Scientist: The target is prokineticin Bm8-e from Bombina maxima: AVITGVCDRDAQCGSGTCCAASAFSRNIRFCVPLGNNGEECHPASHKVPYNGKRLSSLCPCNTGLTCPKSGEKFQCS

The starting nanobody, numbered sequentially along its chain, is: ELQLVESGGGLVQAGGSLTVSCAASGRIDSRYIMAWSRQAPGKERELVAGILTNGNTFYADTVKGRFTISRDNAKNTLYLQMNSLKPEDTAMYYCAAYKLRPGSGEPEAAYWGQGTQVTVSG

Modelled complex:
Amino acid sequence: AVITGVCDRDAQCGSGTCCAASAFSRNIRFCVPLGNNGEECHPASHKVPYNGKRLSSLCPCNTGLTCPKSGEKFQCS
Amino acid sequence: ELQLVESGGGLVQAGGSLTVSCAASGRIDSRYIMAWSRQAPGKERELVAGILTNGNTFYADTVKGRFTISRDNAKNTLYLQMNSLKPEDTAMYYCAAYKLRPGSGEPEAAYWGQGTQVTVSG
């Protein structure tokens, strides 16, 4: 999983990434790879591309995966 | 296991320039963001600048245009060039390495140096 850039919106990121919120500042976002199998996800995340500024630090799951509840968490599978 | 050591802080007059350095022990891979943060007396630590392994940088609005973050991969050293310094830049400056959680913009771990004091008079 490699962060590929700084962004405001998904359109500024390459395929296979989303412009996720950072924990550092409300105005800083990173191009973060989409979630792979077993990685935590948010079930309400907008699909890529989202035209707005994402509020979640979690990207949607990668193509072919869904975000089901697994125990107490949601994880890509 | 990653250790960070800051140096180069000191006293400087307003309008002056100063560069602080951070030597890292160990290899910084692509899951790390290297950053500088600062803490002034009575305030919370705040992000100043960061750099991704691909060279992309980001800055707090309060320092944009005056500060430049850079990295020398051969020396495993992070730099912060500070120009046009103001009294409000006075703070302890900390080097940080953030290891990000896979698939997330949140760190799962952070490594901090001991800090280097920058004092801007005038």
């Amino acid at each position: 999983a490699v962060i590929t850039g700084v962004c405001d919106r998904d359109a500024q990121c390459g395929s296979g990434t989303c412009c996720a919120a950072s924990a550092f500042s409300r105005n800083i976002r990173f191009c973060v790879p989409l979630g792979n199998n077993g990685e935590e996800c948010h079930p309400a995340s907008h699909k890529v591309p989202y035209n707005g500024k994402r509020l979640s630090s979690l990207c949607p799951c990668n193509t072919g995966l869904t975000c089901p509840k697994s125990g107490e968490k949601f994880q890509c599978s | 296991e990653l250790q960070l050591v800051e140096s180069g802080g000191g006293l400087v007059q307003a309008g002056g320039s100063l560069t602080v350095s951070c030597a890292a022990s160990g290899r910084i891979d692509s899951r790390y963001i290297m950053a500088w943060s600062r803490q002034a007396p009575g305030k919370e630590r705040e992000l100043v600048a960061g750099i991704l392994t691909n060279g992309n940088t980001f800055y707090a609005d309060t320092v944009k245009g005056r500060f430049t973050i850079s990295r020398d991969n051969a020396k495993n050293t992070l730099y912060l060039q500070m120009n046009s310094l103001k009294p409000e830049d006075t703070a302890m400056y900390y080097c940080a390495a953030y290891k990000l959680r896979p698939g997330s913009g949140e760190p799962e771990a952070a490594y901090w140096g001991q800090g280097t004091q920058v004092t801007v008079s005038g």

Colleague: All structures and binding outcomes here are computed predictions, not measurements.

Scientist: What does p.Ile33Val/p.Asn56Gln do to the binder?

Colleague: Ile33 in CDR1 rests against target Ile3, Phe24 and Phe30, while Asn56 in CDR2 grazes target Thr4 through Val6. Predicted affinity is about the same, so the parent sequence stays. Val33 loses target Ile3, while Gln56 meets target Gly5 and hydrogen-bonds to the Val6 backbone.

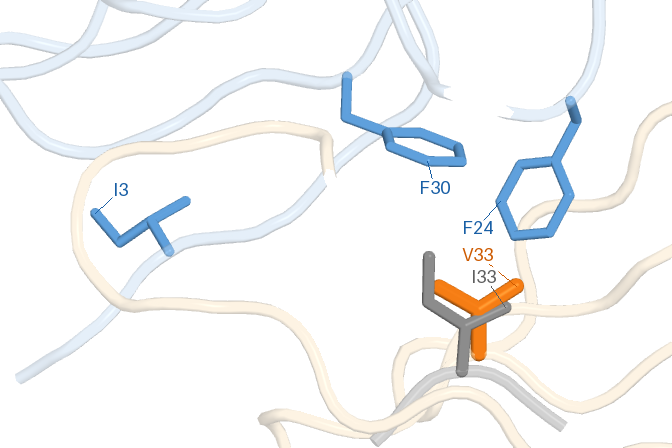
Binder p.Ile33Val is shown with the old side chain gray, the new one orange, and target Ile3, Phe24 and Phe30 blue. Here and below, any dashes link polar atoms that lie close in one sampled model; some don't hold up in repeat predictions, and the text doesn't count them.

Scientist: And p.Tyr98Phe/p.Gly103Tyr, in CDR3?

Colleague: Tyr98 contacts target Phe24, and Gly103 lies near target Val32, Pro33 and Glu39. This mutant has lower predicted affinity and no reliable placement. The missing hydroxyl or the added bulk could be responsible.

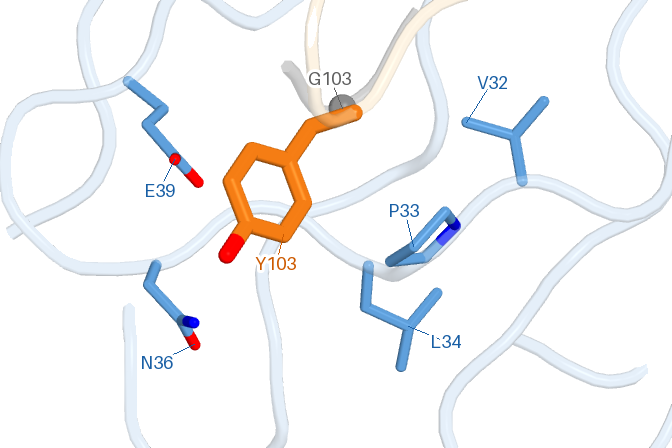
Binder p.Gly103Tyr appears with target Val32, Pro33, Leu34, Asn36 and Glu39.

Scientist: What about p.Asn56Arg/p.Leu100Glu?

Colleague: Asn56 skims target Thr4 through Val6, and Leu100 in CDR3 leans on target Ile3. Predicted affinity is lower, and the binding geometry is uncertain. A charge beside hydrophobic Ile3 may be costly, but neither substitution is isolated.

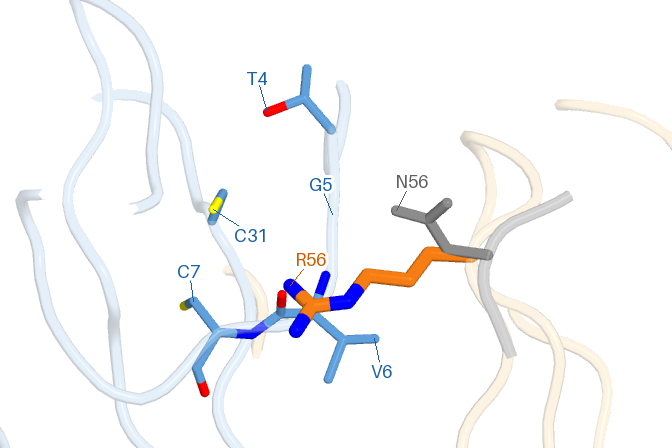
Binder p.Asn56Arg is overlaid on the earlier pose near target Thr4, Gly5 and Val6.

Scientist: How does p.Ile33Val/p.Asn54Ser fare?

Colleague: Ile33 touches target Ile3, Phe24 and Phe30, and Asn54 in CDR2 hydrogen-bonds to the target's Thr4 backbone. Predicted affinity hardly moves, and neither substitution is kept. The Ile3 contact and that hydrogen bond both disappear, suggesting they are dispensable here.

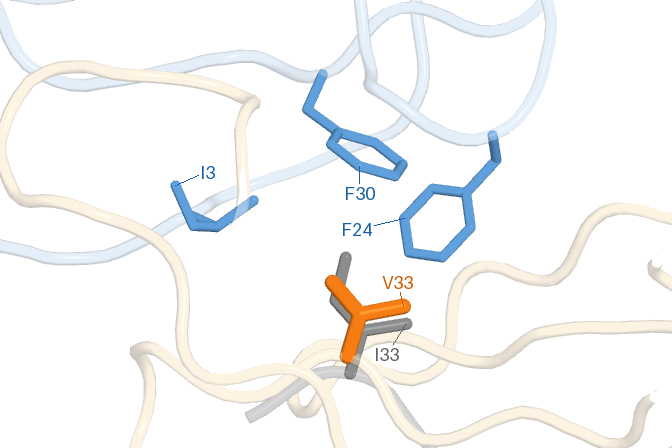
Binder p.Ile33Val is drawn beside target Ile3, Phe24 and Phe30.

Scientist: What happens with p.Phe58Met/p.Tyr98Trp/p.Pro102His?

Colleague: Phe58 in CDR2 sits against target Val6, Ile28 and Phe30. In CDR3, Tyr98 meets target Phe24, and Pro102 brushes target Ala1 and Glu39. Predicted affinity comes out lower. No dependable pose emerges, so disturbed aromatic packing is only a guess.

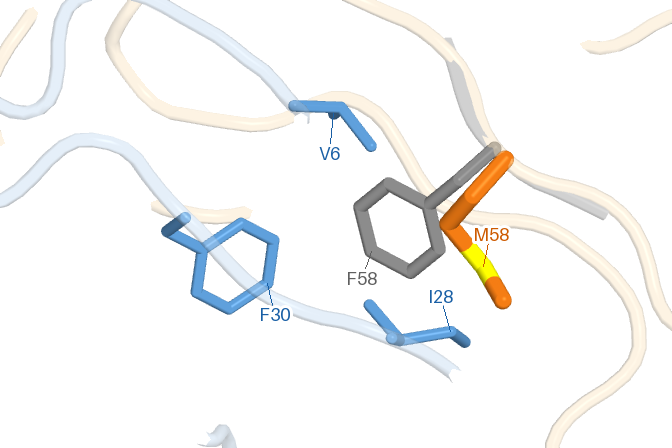
Binder p.Phe58Met is laid onto the earlier pose with target Val6, Ile28 and Phe30.

Scientist: And p.Tyr98Ala alone?

Colleague: That removes the ring touching target Phe24. Predicted affinity is far lower, with no trustworthy placement. The ring probably supports the interface, and since the mutants carrying phenylalanine or tryptophan also lose ground, tyrosine itself may matter, though those include other substitutions.

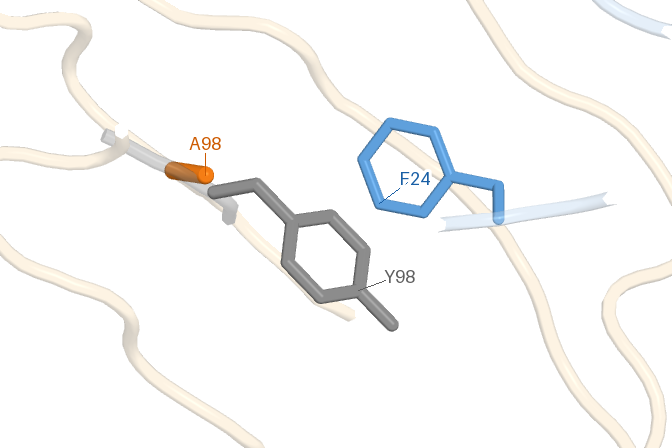
Binder p.Tyr98Ala is superimposed on the earlier pose beside target Phe24.

Scientist: What comes of p.Ser30Asp/p.Asn56Glu?

Colleague: Ser30 in CDR1 contacts target Val2, and Asn56 only skirts target Thr4 through Val6. Predicted affinity is higher, and this becomes the parent sequence. Asp30 keeps target Val2 and Glu56 reaches target Gly5, although binder Ile33 loses target Phe24. Aspartate may suit the target's positively charged amino terminus nearby, but this pair cannot assign credit.

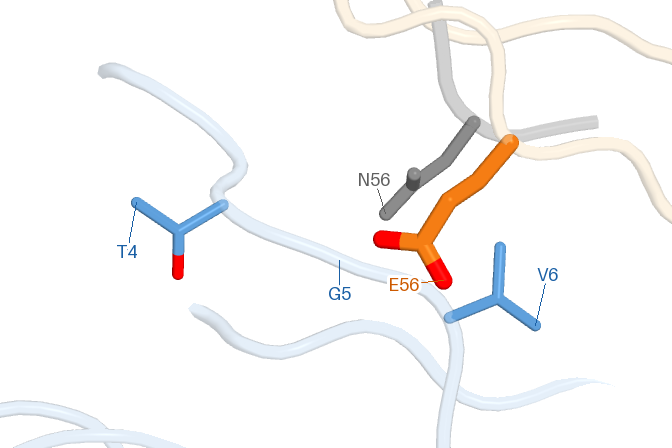
Binder p.Asn56Glu appears beside target Thr4, Gly5 and Val6.

Scientist: How about p.Ile28Thr/p.Thr57Ala/p.Gly105Ala?

Colleague: Binder Ile28 in CDR1 has no stable contact, Thr57 in CDR2 grazes target Val6, and Gly105 in CDR3 makes backbone hydrogen bonds with target Ala23 and Ser57. With predicted affinity essentially unchanged, the parent sequence stands. Ala105 keeps the Ser57 bond and trades the other for contact with target Ala20. Gains and losses elsewhere may also cancel.

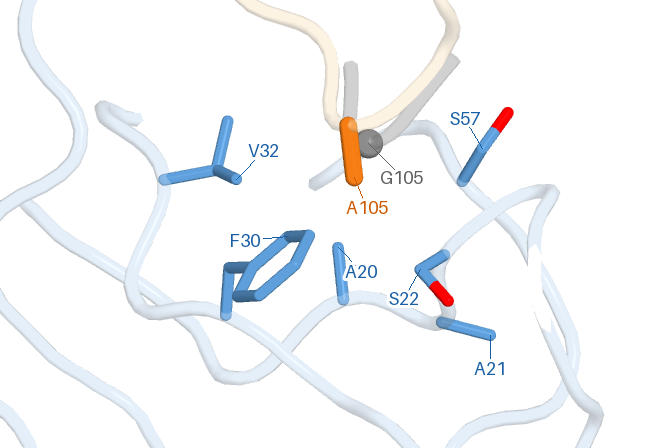
Binder p.Gly105Ala is shown among target Ala20, Ala21, Ser22, Phe30, Val32 and Ser57.

Scientist: What does p.Pro102Lys do?

Colleague: Pro102 now rests on target Glu39. The mutant's predicted affinity is lower. Lysine merely brushes target Ala1 and Glu39, forming no salt bridge, and binder Asp30 and Phe58 lose target Val2 and Val6, respectively, despite gains elsewhere. Proline's rigidity may help shape CDR3.

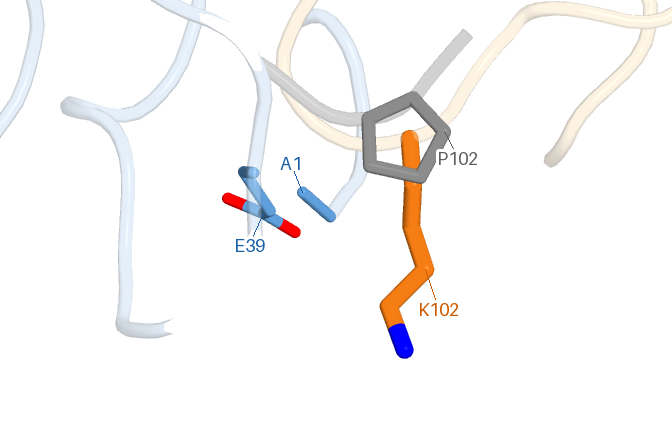
Binder p.Pro102Lys is drawn with target Ala1 and Glu39.

Scientist: And p.Leu100Phe?

Colleague: Leu100 touches target Ile3 and Phe30 in the parent sequence. Predicted affinity is far higher, so the substitution is carried forward. Phe100 keeps both and adds target Val2 and Phe24, and binder Phe58 also gains Phe24. The broad ring probably fills this hydrophobic patch better, outweighing losses such as binder Glu106's hydrogen bond to target Ser57.

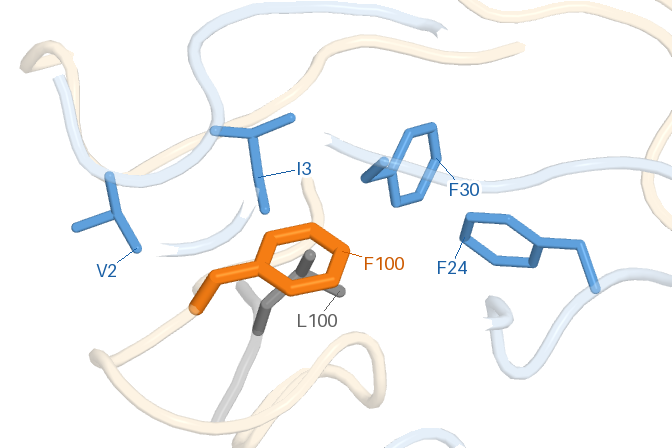
Binder p.Leu100Phe appears with target Val2, Ile3, Phe24 and Phe30.

Scientist: What about p.Ile33Val by itself?

Colleague: Ile33 now contacts target Ile3 and Phe30. Predicted affinity stays roughly level, and isoleucine remains. Valine holds only Ile3, so the extra reach seems to add little.

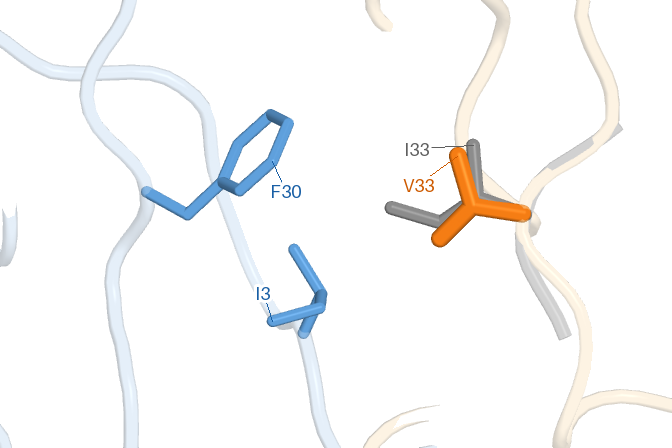
Binder p.Ile33Val is shown beside target Ile3 and Phe30.

Scientist: What follows from the reversion p.Asp30Ser?

Colleague: Asp30 now lies against target Ala1 and hydrogen-bonds to its backbone. Reverting gives lower predicted affinity. Serine loses both interactions and just grazes target Val2. This isolates a contribution from aspartate, plausibly its attraction to the amino terminus.

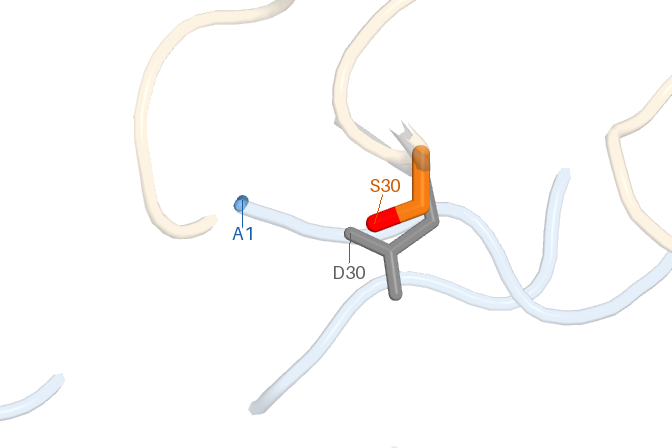
Binder p.Asp30Ser is drawn with target Ala1.

Scientist: And p.Asp30Gly?

Colleague: It replaces the same partner of target Ala1. Again, predicted affinity is lower. Glycine makes no lasting contact, and binder Gly103 loses a backbone hydrogen bond to target Cys59. That too suggests the carboxylate is useful.

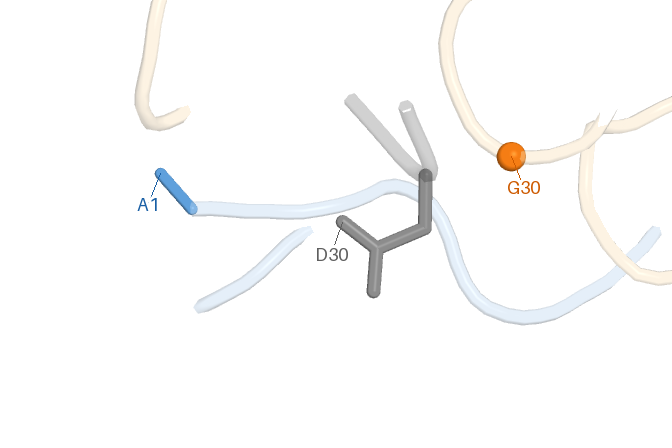
Binder p.Asp30Gly appears beside target Ala1.

Scientist: How does p.Ser104Met turn out?

Colleague: Ser104 in CDR3 lightly touches target Val32, Ser57 and Leu58. Predicted affinity is lower with methionine. Yet it settles against target Leu58, and binder Pro102 and Glu106 gain interactions, so the contacts do not explain the result.

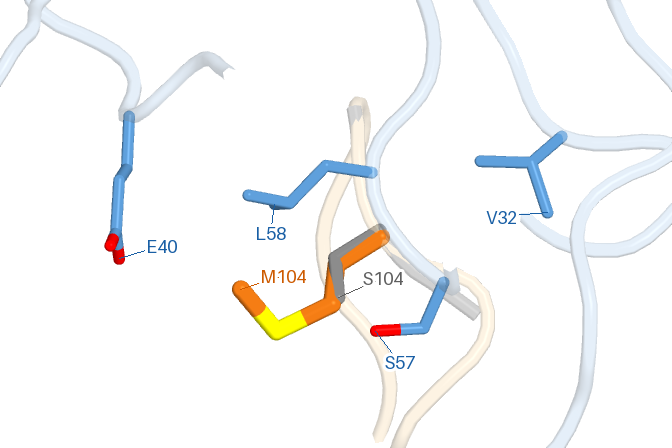
Binder p.Ser104Met is shown with target Val32, Glu40, Ser57 and Leu58.

Scientist: What of p.Glu56Gln/p.Tyr59Gly/p.Glu106Val?

Colleague: In CDR2, Glu56 skims target Thr4 through Val6, and Tyr59 brushes target Ile28. Glu106 in CDR3 contacts target Ala23. Higher predicted affinity makes this mutant the parent sequence. Gln56 hydrogen-bonds to the target's Val6 backbone, while Gly59 and Val106 keep their predecessors' contacts. Binder Arg101 gains a salt bridge with target Glu39, and Asp30 a backbone hydrogen bond with target Val2, though Phe100 loses target Phe24. Shedding negative charge may ease the approach to Glu39, but no single substitution can be credited.

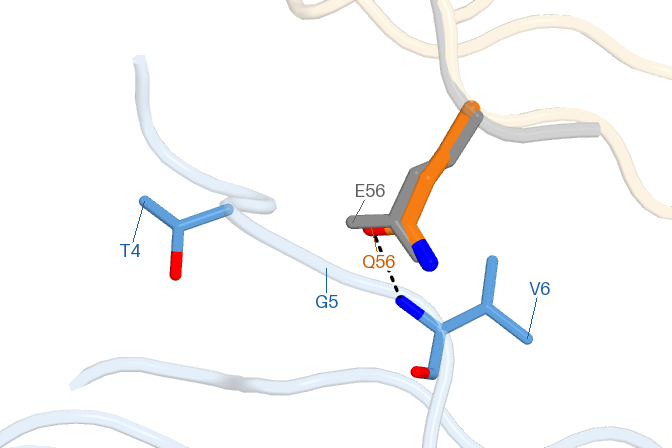
Binder p.Glu56Gln is drawn beside target Thr4, Gly5 and Val6.

Scientist: And p.Phe100Met?

Colleague: Phe100 spans target Val2, Ile3 and Phe30. Predicted affinity ends up far lower. Methionine retains only Ile3, and the binder loses the Arg101 salt bridge and the hold of Asp30 and Arg31 on target Val2. Like leucine, it is hydrophobic but apparently cannot match the ring's shape.

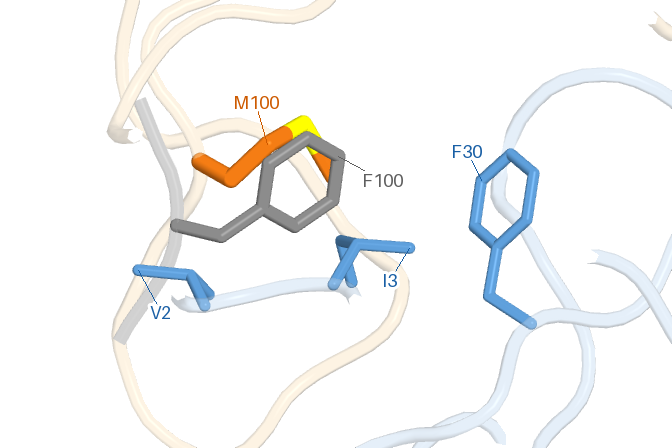
Binder p.Phe100Met appears with target Val2, Ile3 and Phe30.

Scientist: What does p.Leu52Asp/p.Thr53Ile/p.Phe58Leu do in CDR2?

Colleague: Leu52 covers target Ile3, Gly5 and Val6, Thr53 grazes target Ala1, and Phe58 meets target Val6, Phe24, Ile28 and Phe30. This mutant's predicted affinity is much lower. The binder sits differently, with Asp52 on target Thr4, Leu58 on target Gln12 and Ile53 without a steady partner. Adding charge and removing a ring probably disrupt the hydrophobic face, though their effects cannot be separated.

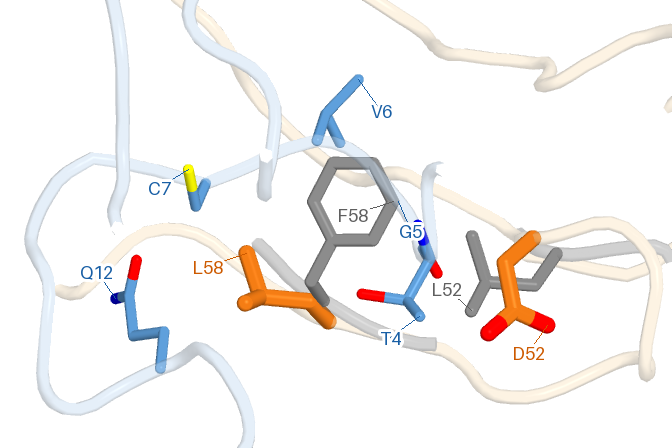
Binder p.Leu52Asp/p.Phe58Leu is shown with the old binder laid onto the new pose, near target Thr4 through Cys7 and Gln12.

Scientist: How about p.Phe100Met/p.Pro102Tyr/p.Val106Ile?

Colleague: Phe100 contacts target Val2, Ile3 and Phe30, Pro102 rests on target Pro33, and Val106 on target Ala23. Predicted affinity is far lower. Met100 keeps only target Ile3, Tyr102 adds target Glu39, Ile106 shifts to target Ser57, and the binder's Arg101 salt bridge disappears. Since methionine alone causes a large drop, the missing ring is the likeliest cause.

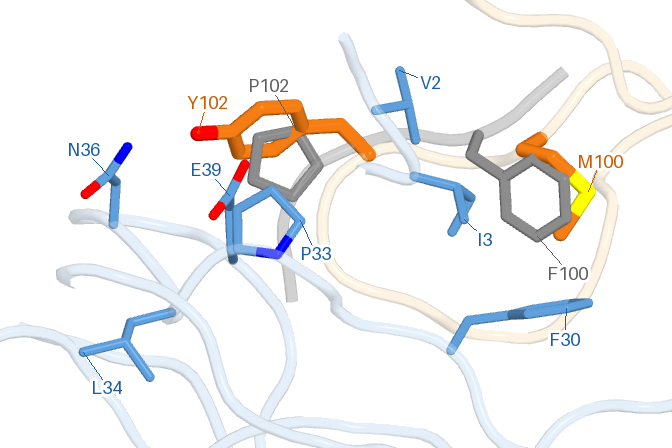
Binder p.Phe100Met/p.Pro102Tyr is drawn with target Val2, Ile3, Phe30, Pro33 and Glu39.

Scientist: Which design is best overall?

Colleague: The one carrying p.Ser30Asp/p.Asn56Gln/p.Tyr59Gly/p.Leu100Phe/p.Glu106Val, with far higher predicted affinity than the start and a confidently modelled interface: ELQLVESGGGLVQAGGSLTVSCAASGRIDDRYIMAWSRQAPGKERELVAGILTNGQTFGADTVKGRFTISRDNAKNTLYLQMNSLKPEDTAMYYCAAYKFRPGSGVPEAAYWGQGTQVTVSG

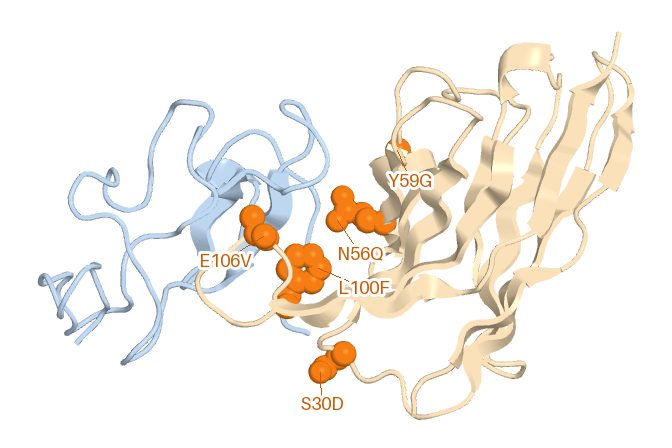
The whole final complex shows the target pale blue, the binder pale orange and side chains differing from the start as orange spheres.

Scientist: So what does this target want from a binder?

Colleague: The predictions favor a hydrophobic, largely aromatic surface over target Val2, Ile3, Val6, Phe24 and Phe30. Binder Phe100 and Tyr98 have the clearest support, while the case for Leu52 and Phe58 rests on contacts and combined substitutions.

Around that core, they favor binder Asp30 at the target's amino terminus, and a CDR3 that keeps Pro102 and a small Ser104, with Gly103 and Gly105 bonding to the target's backbone. The best design also pairs Arg101 with target Glu39 and Gln56 with target Val6, though neither contribution is isolated. Binder position 33 accepts isoleucine or valine.

They argue against removing the rings at binder positions 98 and 100, giving up Asp30, or placing lysine at 102 or methionine at 104, and, more tentatively, against putting charge into the hydrophobic core at 52 or 100.